Side-chain changes in a minibinder against a PemK/MazF family toxin

The target is a PemK/MazF family toxin from a type II toxin-antitoxin system of Alphaproteobacteria. The site combines strands and loops bearing nonpolar side chains with several positively charged lysines and arginines.

Target sequence: MKRGAVVLAVVPGEYGKPRPAVVVQSNLFIPHHPSIIICPITSELQDTPISRLPVHSTKKNGLHLPSEIMIDKVIALHRKRIGPVIGALDEDTMLQLSRLLATFLGIAG

Starting minibinder, 89 residues: SPAAFLARLKRRIEDGAPDERAPGEYNWEGLNGDGKPDPETVREGFEAWLKFLKENEGDDEDGITPEDRAVRIAELEAALVYVRAALAQ

Structure prediction before any mutation:
């Protein structure tokens, strides 16, 4: 599991149901840290710039519908909440996601 | 209910029924629910869901009572019997 992996993850308050999410934690900290930071992915599209990043479904990313990465819902999960890897986002999408995260969190332009 | 859960899944997989979820209802059938669900994707999601529920019996953060957890486990187990049979055919 690396940064940019698309996983099934259980977010608190969702009745134990896994949902797609992208790993955004640094690769340096993924192997041993007790938690994994993710952004949830949803097919309930709002088209809200900055807080949502649209992503198409592909075989590589493991998504089945047009979706949005929820930047404003970034969360750290206990590793027990991280299920199987179902795909990965491409480098272009991860670059865009990284820039939007920095903007949303107020740490870069 | 278990019967309603399984019946909905069968309509989605066998008949290509549309996603009839109420607004805000979670997609119980897998990743993202429109179109004809892929049975392998549904199996993967339900196995992950079932595994989490069985291993996390007292966690109130997920908003599920022990009674609802037991019903959900039964629903997922029945659905997995169906989905695994569909994949094995």
């Amino acid at each position: 599991m690396k940064r940019g992996a698309v996983v099934l993850a259980v977010v608190p308050g969702e009745y134990g149901k896994p949902r797609p999410a992208v790993v955004v934690q640094s690769n340096l900290f993924i192997p041993h840290h007790p938690s994994i930071i993710i952004c949830p992915i949803t097919s309930e599209l709002q088209d809200t710039p900055i807080s949502r990043l649209p992503v198409h479904s592909t075989k590589k990313n493991g998504l089945h519908l047009p979706s949005e990465i929820m930047i404003d819902k970034v969360i750290a999960l206990h590793r027990k909440r991280i299920g199987p890897v179902i795909g990965a986002l491409d480098e272009d999408t991860m670059l865009q996601l990284s820039r939007l995260l920095a903007t949303f969190l107020g740490i870069a332009g | 209910s278990p019967a309603a859960f399984l019946a909905r899944l069968k309509r989605r997989i066998e008949d290509g029924a549309p996603d009839e979820r109420a607004p805000g209802e979670y997609n119980w059938e897998g990743l993202n629910g429109d179109g004809k669900p892929d049975p392998e994707t549904v199996r993967e999601g339900f196995e992950a869901w079932l595994k989490f529920l069985k291993e996390n019996e007292g966690d109130d953060e997920d908003g599920i009572t022990p009674e609802d957890r037991a019903v959900r486990i039964a629903e997922l187990e029945a659905a997995l019997v169906y989905v695994r049979a569909a994949l094995a055919q």

At the start, binder helix 3 lies against target Val10 and the stretch from Tyr15 to Pro18. The acidic binder loop that follows forms salt bridges with target Arg81, while helix 2 sits by target His64.

Every gain, loss or lack of effect described here is a computed estimate, and the structures are likewise modelled, not measured. Each variant changes binder residues in the template, the best design so far, and is compared with it.

1. What does W49Y+F52Y do in helix 3? Prediction: The modelled interface improves. Binder Tyr49 rests against target Gly16, Lys17 and Pro18 as the tryptophan did, keeping the hydrogen bond to the Tyr15 backbone but losing the one to Gly16. Binder Tyr52 retains the phenylalanine's contacts with target Val10, Gly16 and Arg81. Elsewhere, binder Ala48 and Asp62 gain contact with target Pro84 and Gly16, respectively. The helix may sit more snugly, though neither change can be credited alone. Both enter the template.

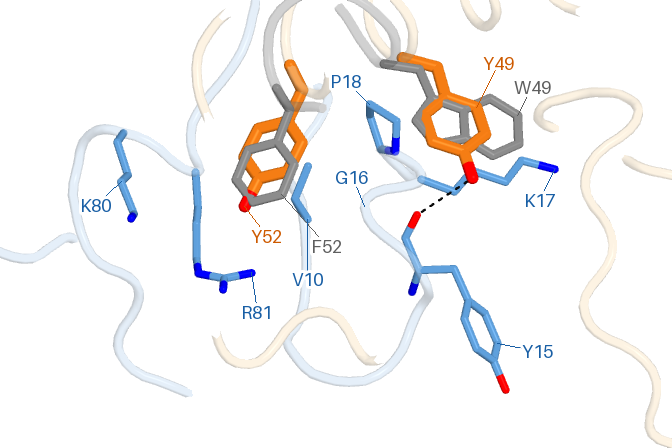
W49Y+F52Y, with old side chains in gray, new ones in orange and target residues, including Val10, Tyr15, Pro18 and Arg81, in blue. The close-ups each come from a single predicted structure, whose polar contacts are dashed; the text follows the consensus of the predictions, so the two can differ.

2. How does N27L+Y49A fare? Prediction: Computed affinity falls. In a binder loop, Leu27 loses the backbone hydrogen bond that asparagine made to target Lys17. Binder Ala49 reaches only target Pro18, giving up the ring's packing on Gly16 and Lys17 and its bond to Tyr15. Binder Asp62 also stops packing against that target loop. Either change could be responsible, and neither is kept.

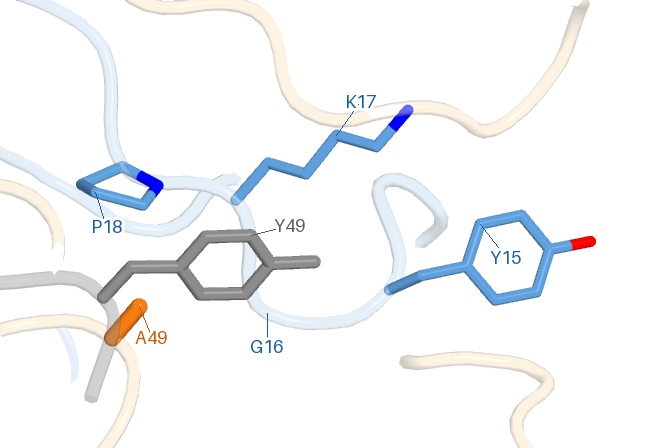
Y49A beside target Tyr15, Gly16, Lys17 and Pro18.

3. What follows from the loop changes N27E+I64V? Prediction: The modelled interaction is about as strong as before. Binder Glu27 keeps the backbone bond to target Lys17 and adds a salt bridge with Arg19 and hydrogen bonds to Thr42 and Ser43. However, it also approaches the like charge of target Glu44, and the shorter binder Val64 nearly loses contact with target Tyr15. Gains and losses may cancel. The template stays.

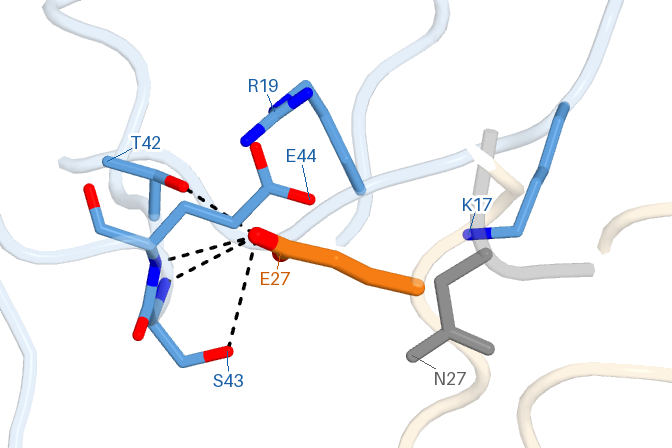
N27E near target Lys17, Arg19, Thr42, Ser43 and Glu44, with the old binder laid onto the new pose.

4. What happens with Y49E+Y52F? Prediction: The pair is expected to destabilize the complex. Binder Glu49 forms a salt bridge with target Lys17 but loses the tyrosine's contacts with Tyr15 and Gly16, while binder Phe52 packs as before. Binder Ala48 and Asp62 lose packing too, and binder Arg72 comes near the like-charged target Lys17. The new salt bridge apparently cannot make up for all this, and the pair is dropped.

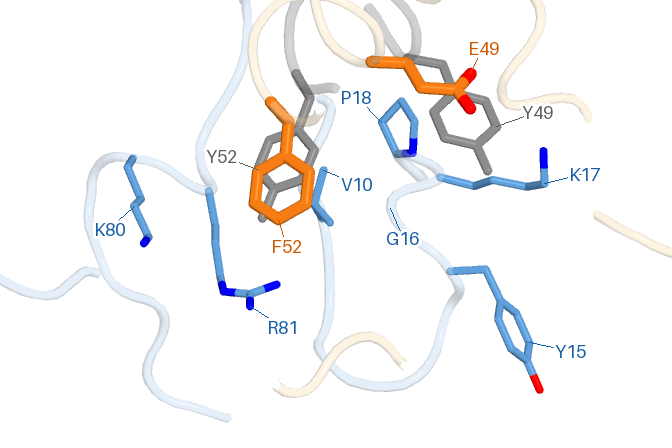
Y49E+Y52F with target Val10, Tyr15 to Pro18, Lys80 and Arg81.

5. And with N32M+Y49E? Prediction: Computed affinity is essentially unchanged. Binder Glu49 again trades contacts with target Tyr15 and Gly16 for a salt bridge to Lys17. In helix 2, binder Met32 loses the asparagine's contacts with target Ser43 and Leu65. This time binder Asp62 keeps its packing and Tyr52 gains a hydrogen bond to target Arg81, which may offset the losses. The template is retained.

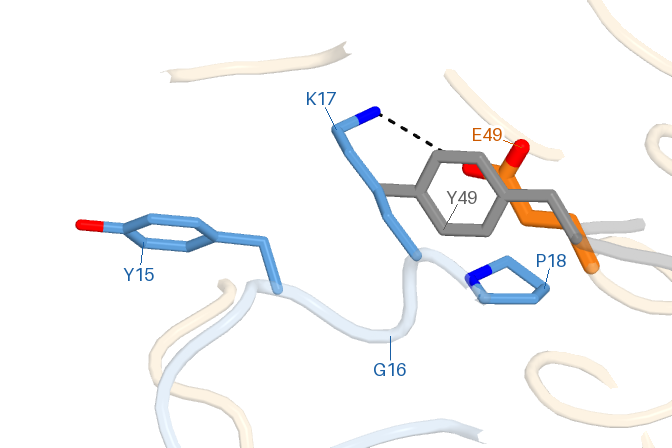
Y49E against target Tyr15, Gly16, Lys17 and Pro18.

6. Where does N27Y+Y49Q lead? Prediction: The modelled interaction gets weaker. Binder Tyr27 exchanges the backbone bond to target Lys17 for packing on Pro20 and Leu65, and binder Asn32 loses its own contact with that leucine. Binder Gln49 still covers target Gly16 to Pro18 but makes no bond to Tyr15. The lost hydrogen bonds plausibly outweigh the new packing, and neither change goes forward.

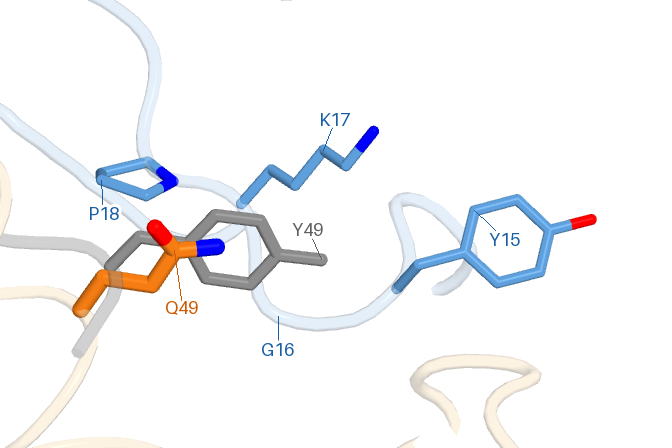
Y49Q alongside target Tyr15 to Pro18.

7. What is the effect of T41N+A48F in helix 3? Prediction: Computed affinity rises. Binder Ala48 touched target Pro18 and Pro84, whereas Phe48 also reaches Leu8, Val10, Ile82 and Gly83. Binder Tyr52 and Asn56 gain hydrogen bonds to target Arg81 and Lys80, respectively. Against this, binder Asn41 gives up the threonine's bond to target His64, and binder Tyr49 loses its bond to target Tyr15. Covering a nonpolar patch with a ring is the likeliest source of the gain, although that change is not tested alone. Both join the template.

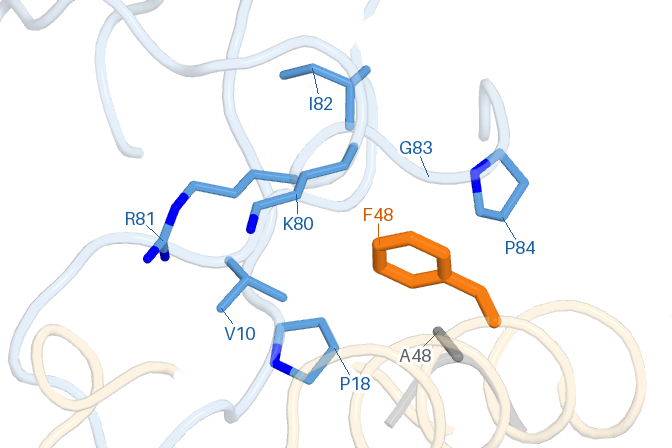
A48F among target Val10, Pro18 and Lys80 to Pro84.

8. How does G30E+D34P compare? Prediction: These changes are expected to stabilize the complex. In helix 2, binder Gly30 only grazed target His64, but Glu30 forms a salt bridge with target Arg19 and hydrogen bonds to the side chain and backbone of Ser43. An acid suits this basic, polar spot. Binder Pro34 makes little contact, though it might stiffen its loop. The pair is carried forward.

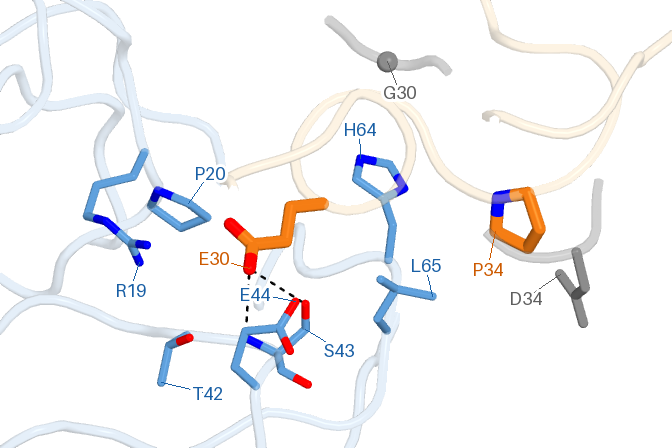
G30E+D34P near target Arg19, Ser43, His64 and Leu65, with the old binder laid onto the new pose.

9. What comes of Y26P+G45V? Prediction: The modelled interaction gets stronger. In a binder loop, Pro26 lies against target Lys17, whereas the tyrosine lay against Arg19 in the template. On helix 3, binder Val45 packs against target Leu8, which glycine hardly reached, and binder Pro34 now meets target Leu65. Added nonpolar contact and a less flexible loop may both contribute. This variant becomes the template.

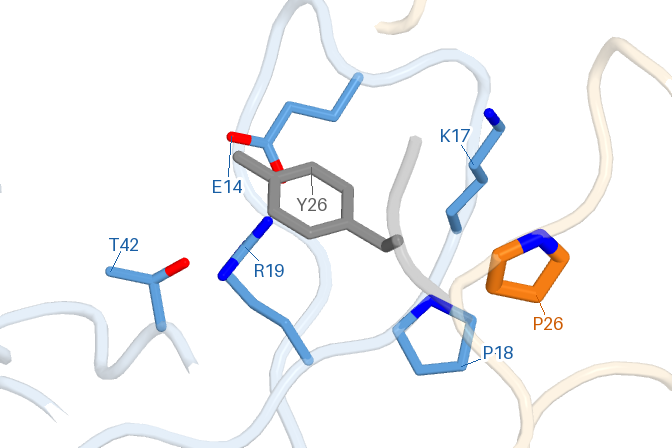
Y26P with target Glu14, Lys17, Pro18, Arg19 and Thr42.

10. What does N41R+Y52F do? Prediction: The modelled interface deteriorates. Binder Arg41 gains contact with target Ile86. Binder Phe52 keeps the ring's packing but, lacking a hydroxyl, loses the hydrogen bond to target Arg81. That loss or the added positive charge near a basic site could matter, but the contacts do not settle the cause. Neither change is adopted.

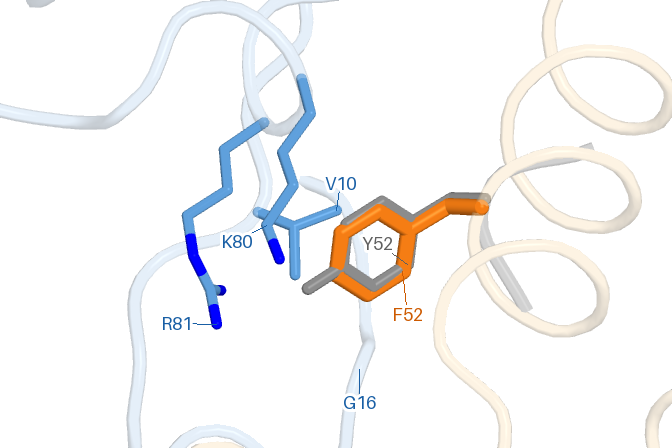
Y52F beside target Val10, Gly16, Lys80 and Arg81.

11. How does the complex respond to G33L+V45N? Prediction: Computed affinity falls. Binder Leu33 reaches from its loop to target Lys17 and Pro18, while binder Asn45 puts a polar amide where valine met target Leu8. Binder Pro26 loses target Lys17, and binder Glu30 loses its packing on target Pro20 and a bond to Ser43. The leucine may displace its neighbours, and the amide probably suits a nonpolar partner poorly. The template stands.

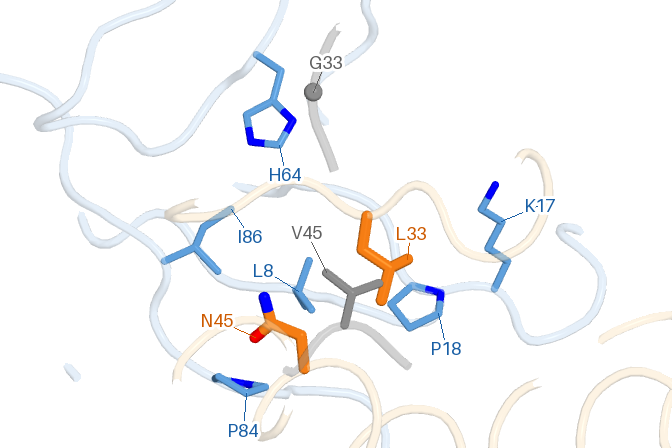
G33L+V45N with target residues including Leu8, Lys17 and Pro18.

12. What about Y52F+A86L? Prediction: Modelled affinity holds about steady. Binder position 86, in helix 4, has no lasting target contact with either side chain. Binder Phe52 again loses the hydrogen bond to target Arg81 while still packing against Val10, Gly16 and Arg81. This suggests that the hydroxyl contributes little, and points toward N41R as the liability in variant 10. The template is left as it is.

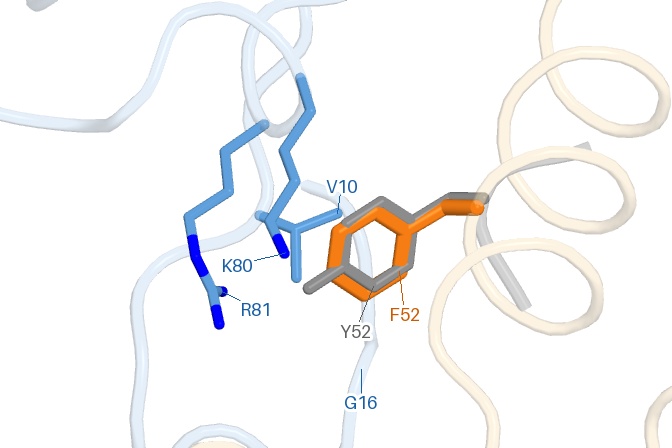
Y52F facing target Val10, Gly16, Lys80 and Arg81.

13. What results from N32L+Y49E? Prediction: The pair is expected to destabilize the complex. Binder Leu32, like the asparagine, only brushes target His64. Binder Glu49 keeps contact with target Pro18 but loses Lys17, forming no salt bridge this time, and binder Arg72 comes close to that lysine. Glutamate thus seems an unreliable substitute for the ring. Both changes are set aside.

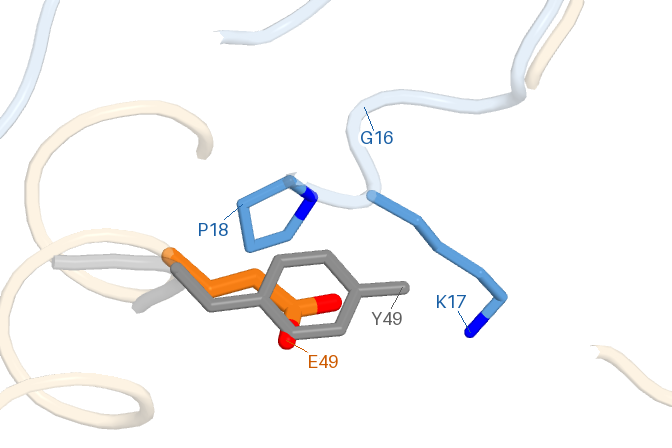
Y49E next to target Gly16, Lys17 and Pro18.

14. How does L31Y+Y49L turn out? Prediction: Computed affinity falls sharply. In helix 2, binder Tyr31 keeps the backbone bond to target His64 but packs against Leu8 instead of Pro18. Binder Leu49 and Pro26 both lose target Lys17, and binder Glu30 loses its salt bridge with target Arg19 and its packing on Ser43. The bulkier residue at 31 may shift helix 2, though the two effects cannot be separated. Neither change is kept.

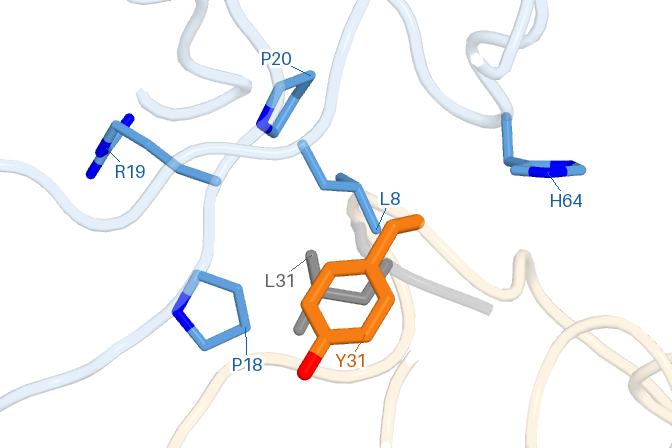
L31Y amid target Leu8, Pro18, Arg19, Pro20 and His64.

15. What happens with N27R+Y52F? Prediction: The modelled interaction gets much weaker. Binder Arg27 hydrogen-bonds to target Ser43, which asparagine scarcely touched, and binder Phe52 loses the bond to target Arg81. These contacts do not explain so large a drop. Since Y52F is tolerated in variant 12, the arginine is the likelier cause, perhaps because target Lys17 and Arg19 make this region positive. The template remains.

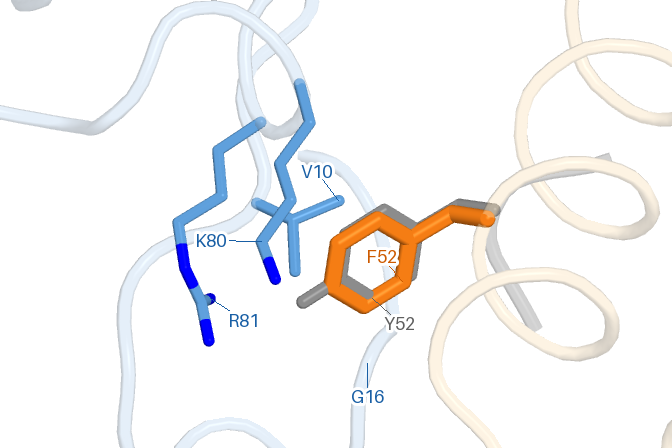
Y52F near target Val10, Gly16, Lys80 and Arg81.

16. What is the effect of L31Q+Y52R? Prediction: The modelled interface deteriorates greatly. Binder Arg52 loses the ring's contact with target Gly16 and sets a positive charge beside Arg81. Binder Gln31 leaves target Pro18 and hydrogen-bonds to Ser67 and the backbone of His64 and Leu65, while binder Pro26, Glu30 and Pro34 each lose packing. Repulsion and lost packing probably outweigh the new polar contacts. The pair is discarded.

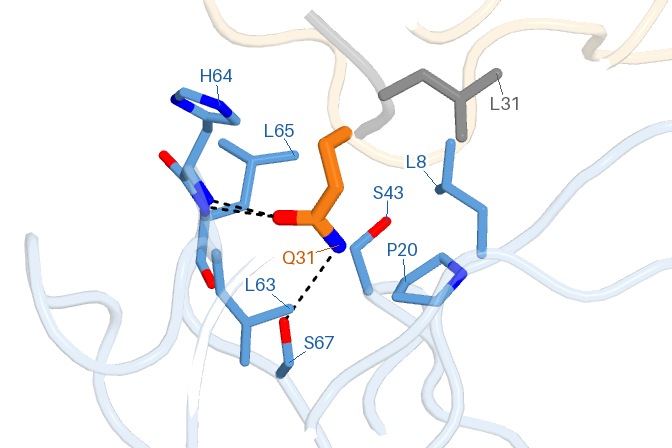
L31Q with target residues including Pro20, His64, Leu65 and Ser67.

17. How does F48V+D62L fare? Prediction: Computed affinity falls steeply. Of the broad patch that phenylalanine covered, binder Val48 retains only target Pro84. Binder Leu62 keeps the backbone bond and packing at target Tyr15 but cannot form the aspartate's salt bridge with Arg81. Binder Glu44, Val45 and Asn56 lose packing as well. Both changes plausibly contribute, and neither is taken up.

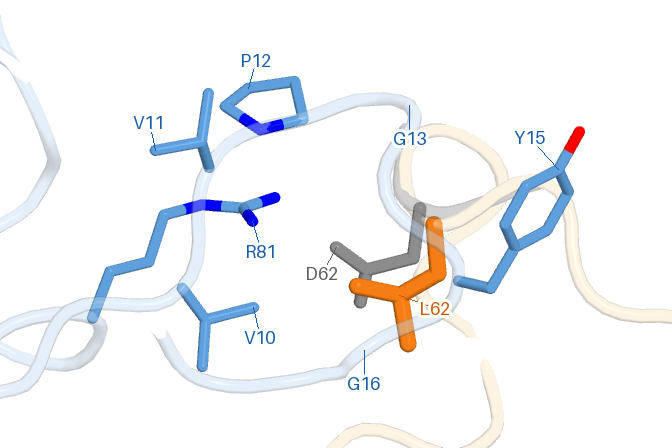
D62L beside target Val10 to Gly13, Tyr15, Gly16 and Arg81.

The best design overall is variant 9, which carries Y26P+G30E+D34P+T41N+G45V+A48F+W49Y+F52Y. Its predicted interface is far better than that of the start and is modelled with confidence.

Final sequence: SPAAFLARLKRRIEDGAPDERAPGEPNWEELNGPGKPDPENVREVFEFYLKYLKENEGDDEDGITPEDRAVRIAELEAALVYVRAALAQ

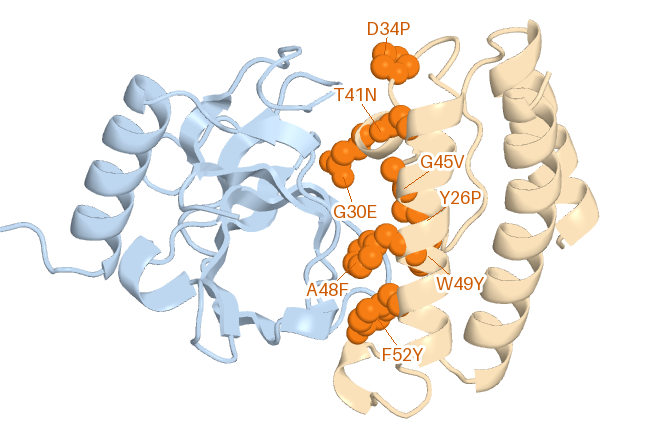
The whole final complex, with the target in pale blue, the binder in pale orange and side chains that differ from the start as orange spheres.

What does this target want from a binder? The predictions favor a nonpolar, aromatic face on helix 3. Binder Phe48 covers the target patch around Leu8, Val10, Pro18 and Pro84, with binder Val45 alongside. Binder Tyr49 lies over target Lys17 and Pro18, and a ring at binder position 52 meets target Val10, Gly16 and Arg81, its hydroxyl apparently optional.

Around that face, the models favor acids opposite the target's positive charges: binder Glu30 for target Arg19, and binder Asp59, Glu61 and Asp62 for target Arg81. The latter two acids also pair backbone to backbone with target Gly13 and Tyr15. Binder Pro26, Leu31 and Pro34 add nonpolar contact with target Lys17, Pro18 and Leu65, respectively.

Because the changes come in pairs, advice on single positions is an inference. With that caution, the predictions argue against arginine at binder positions 27, 41 or 52, a small side chain at 48, a polar one at 45, and the loss of the ring at 49 or the acid at 62. They also disfavor replacing binder Leu31 or Gly33 with residues that gain contacts at their neighbours' expense.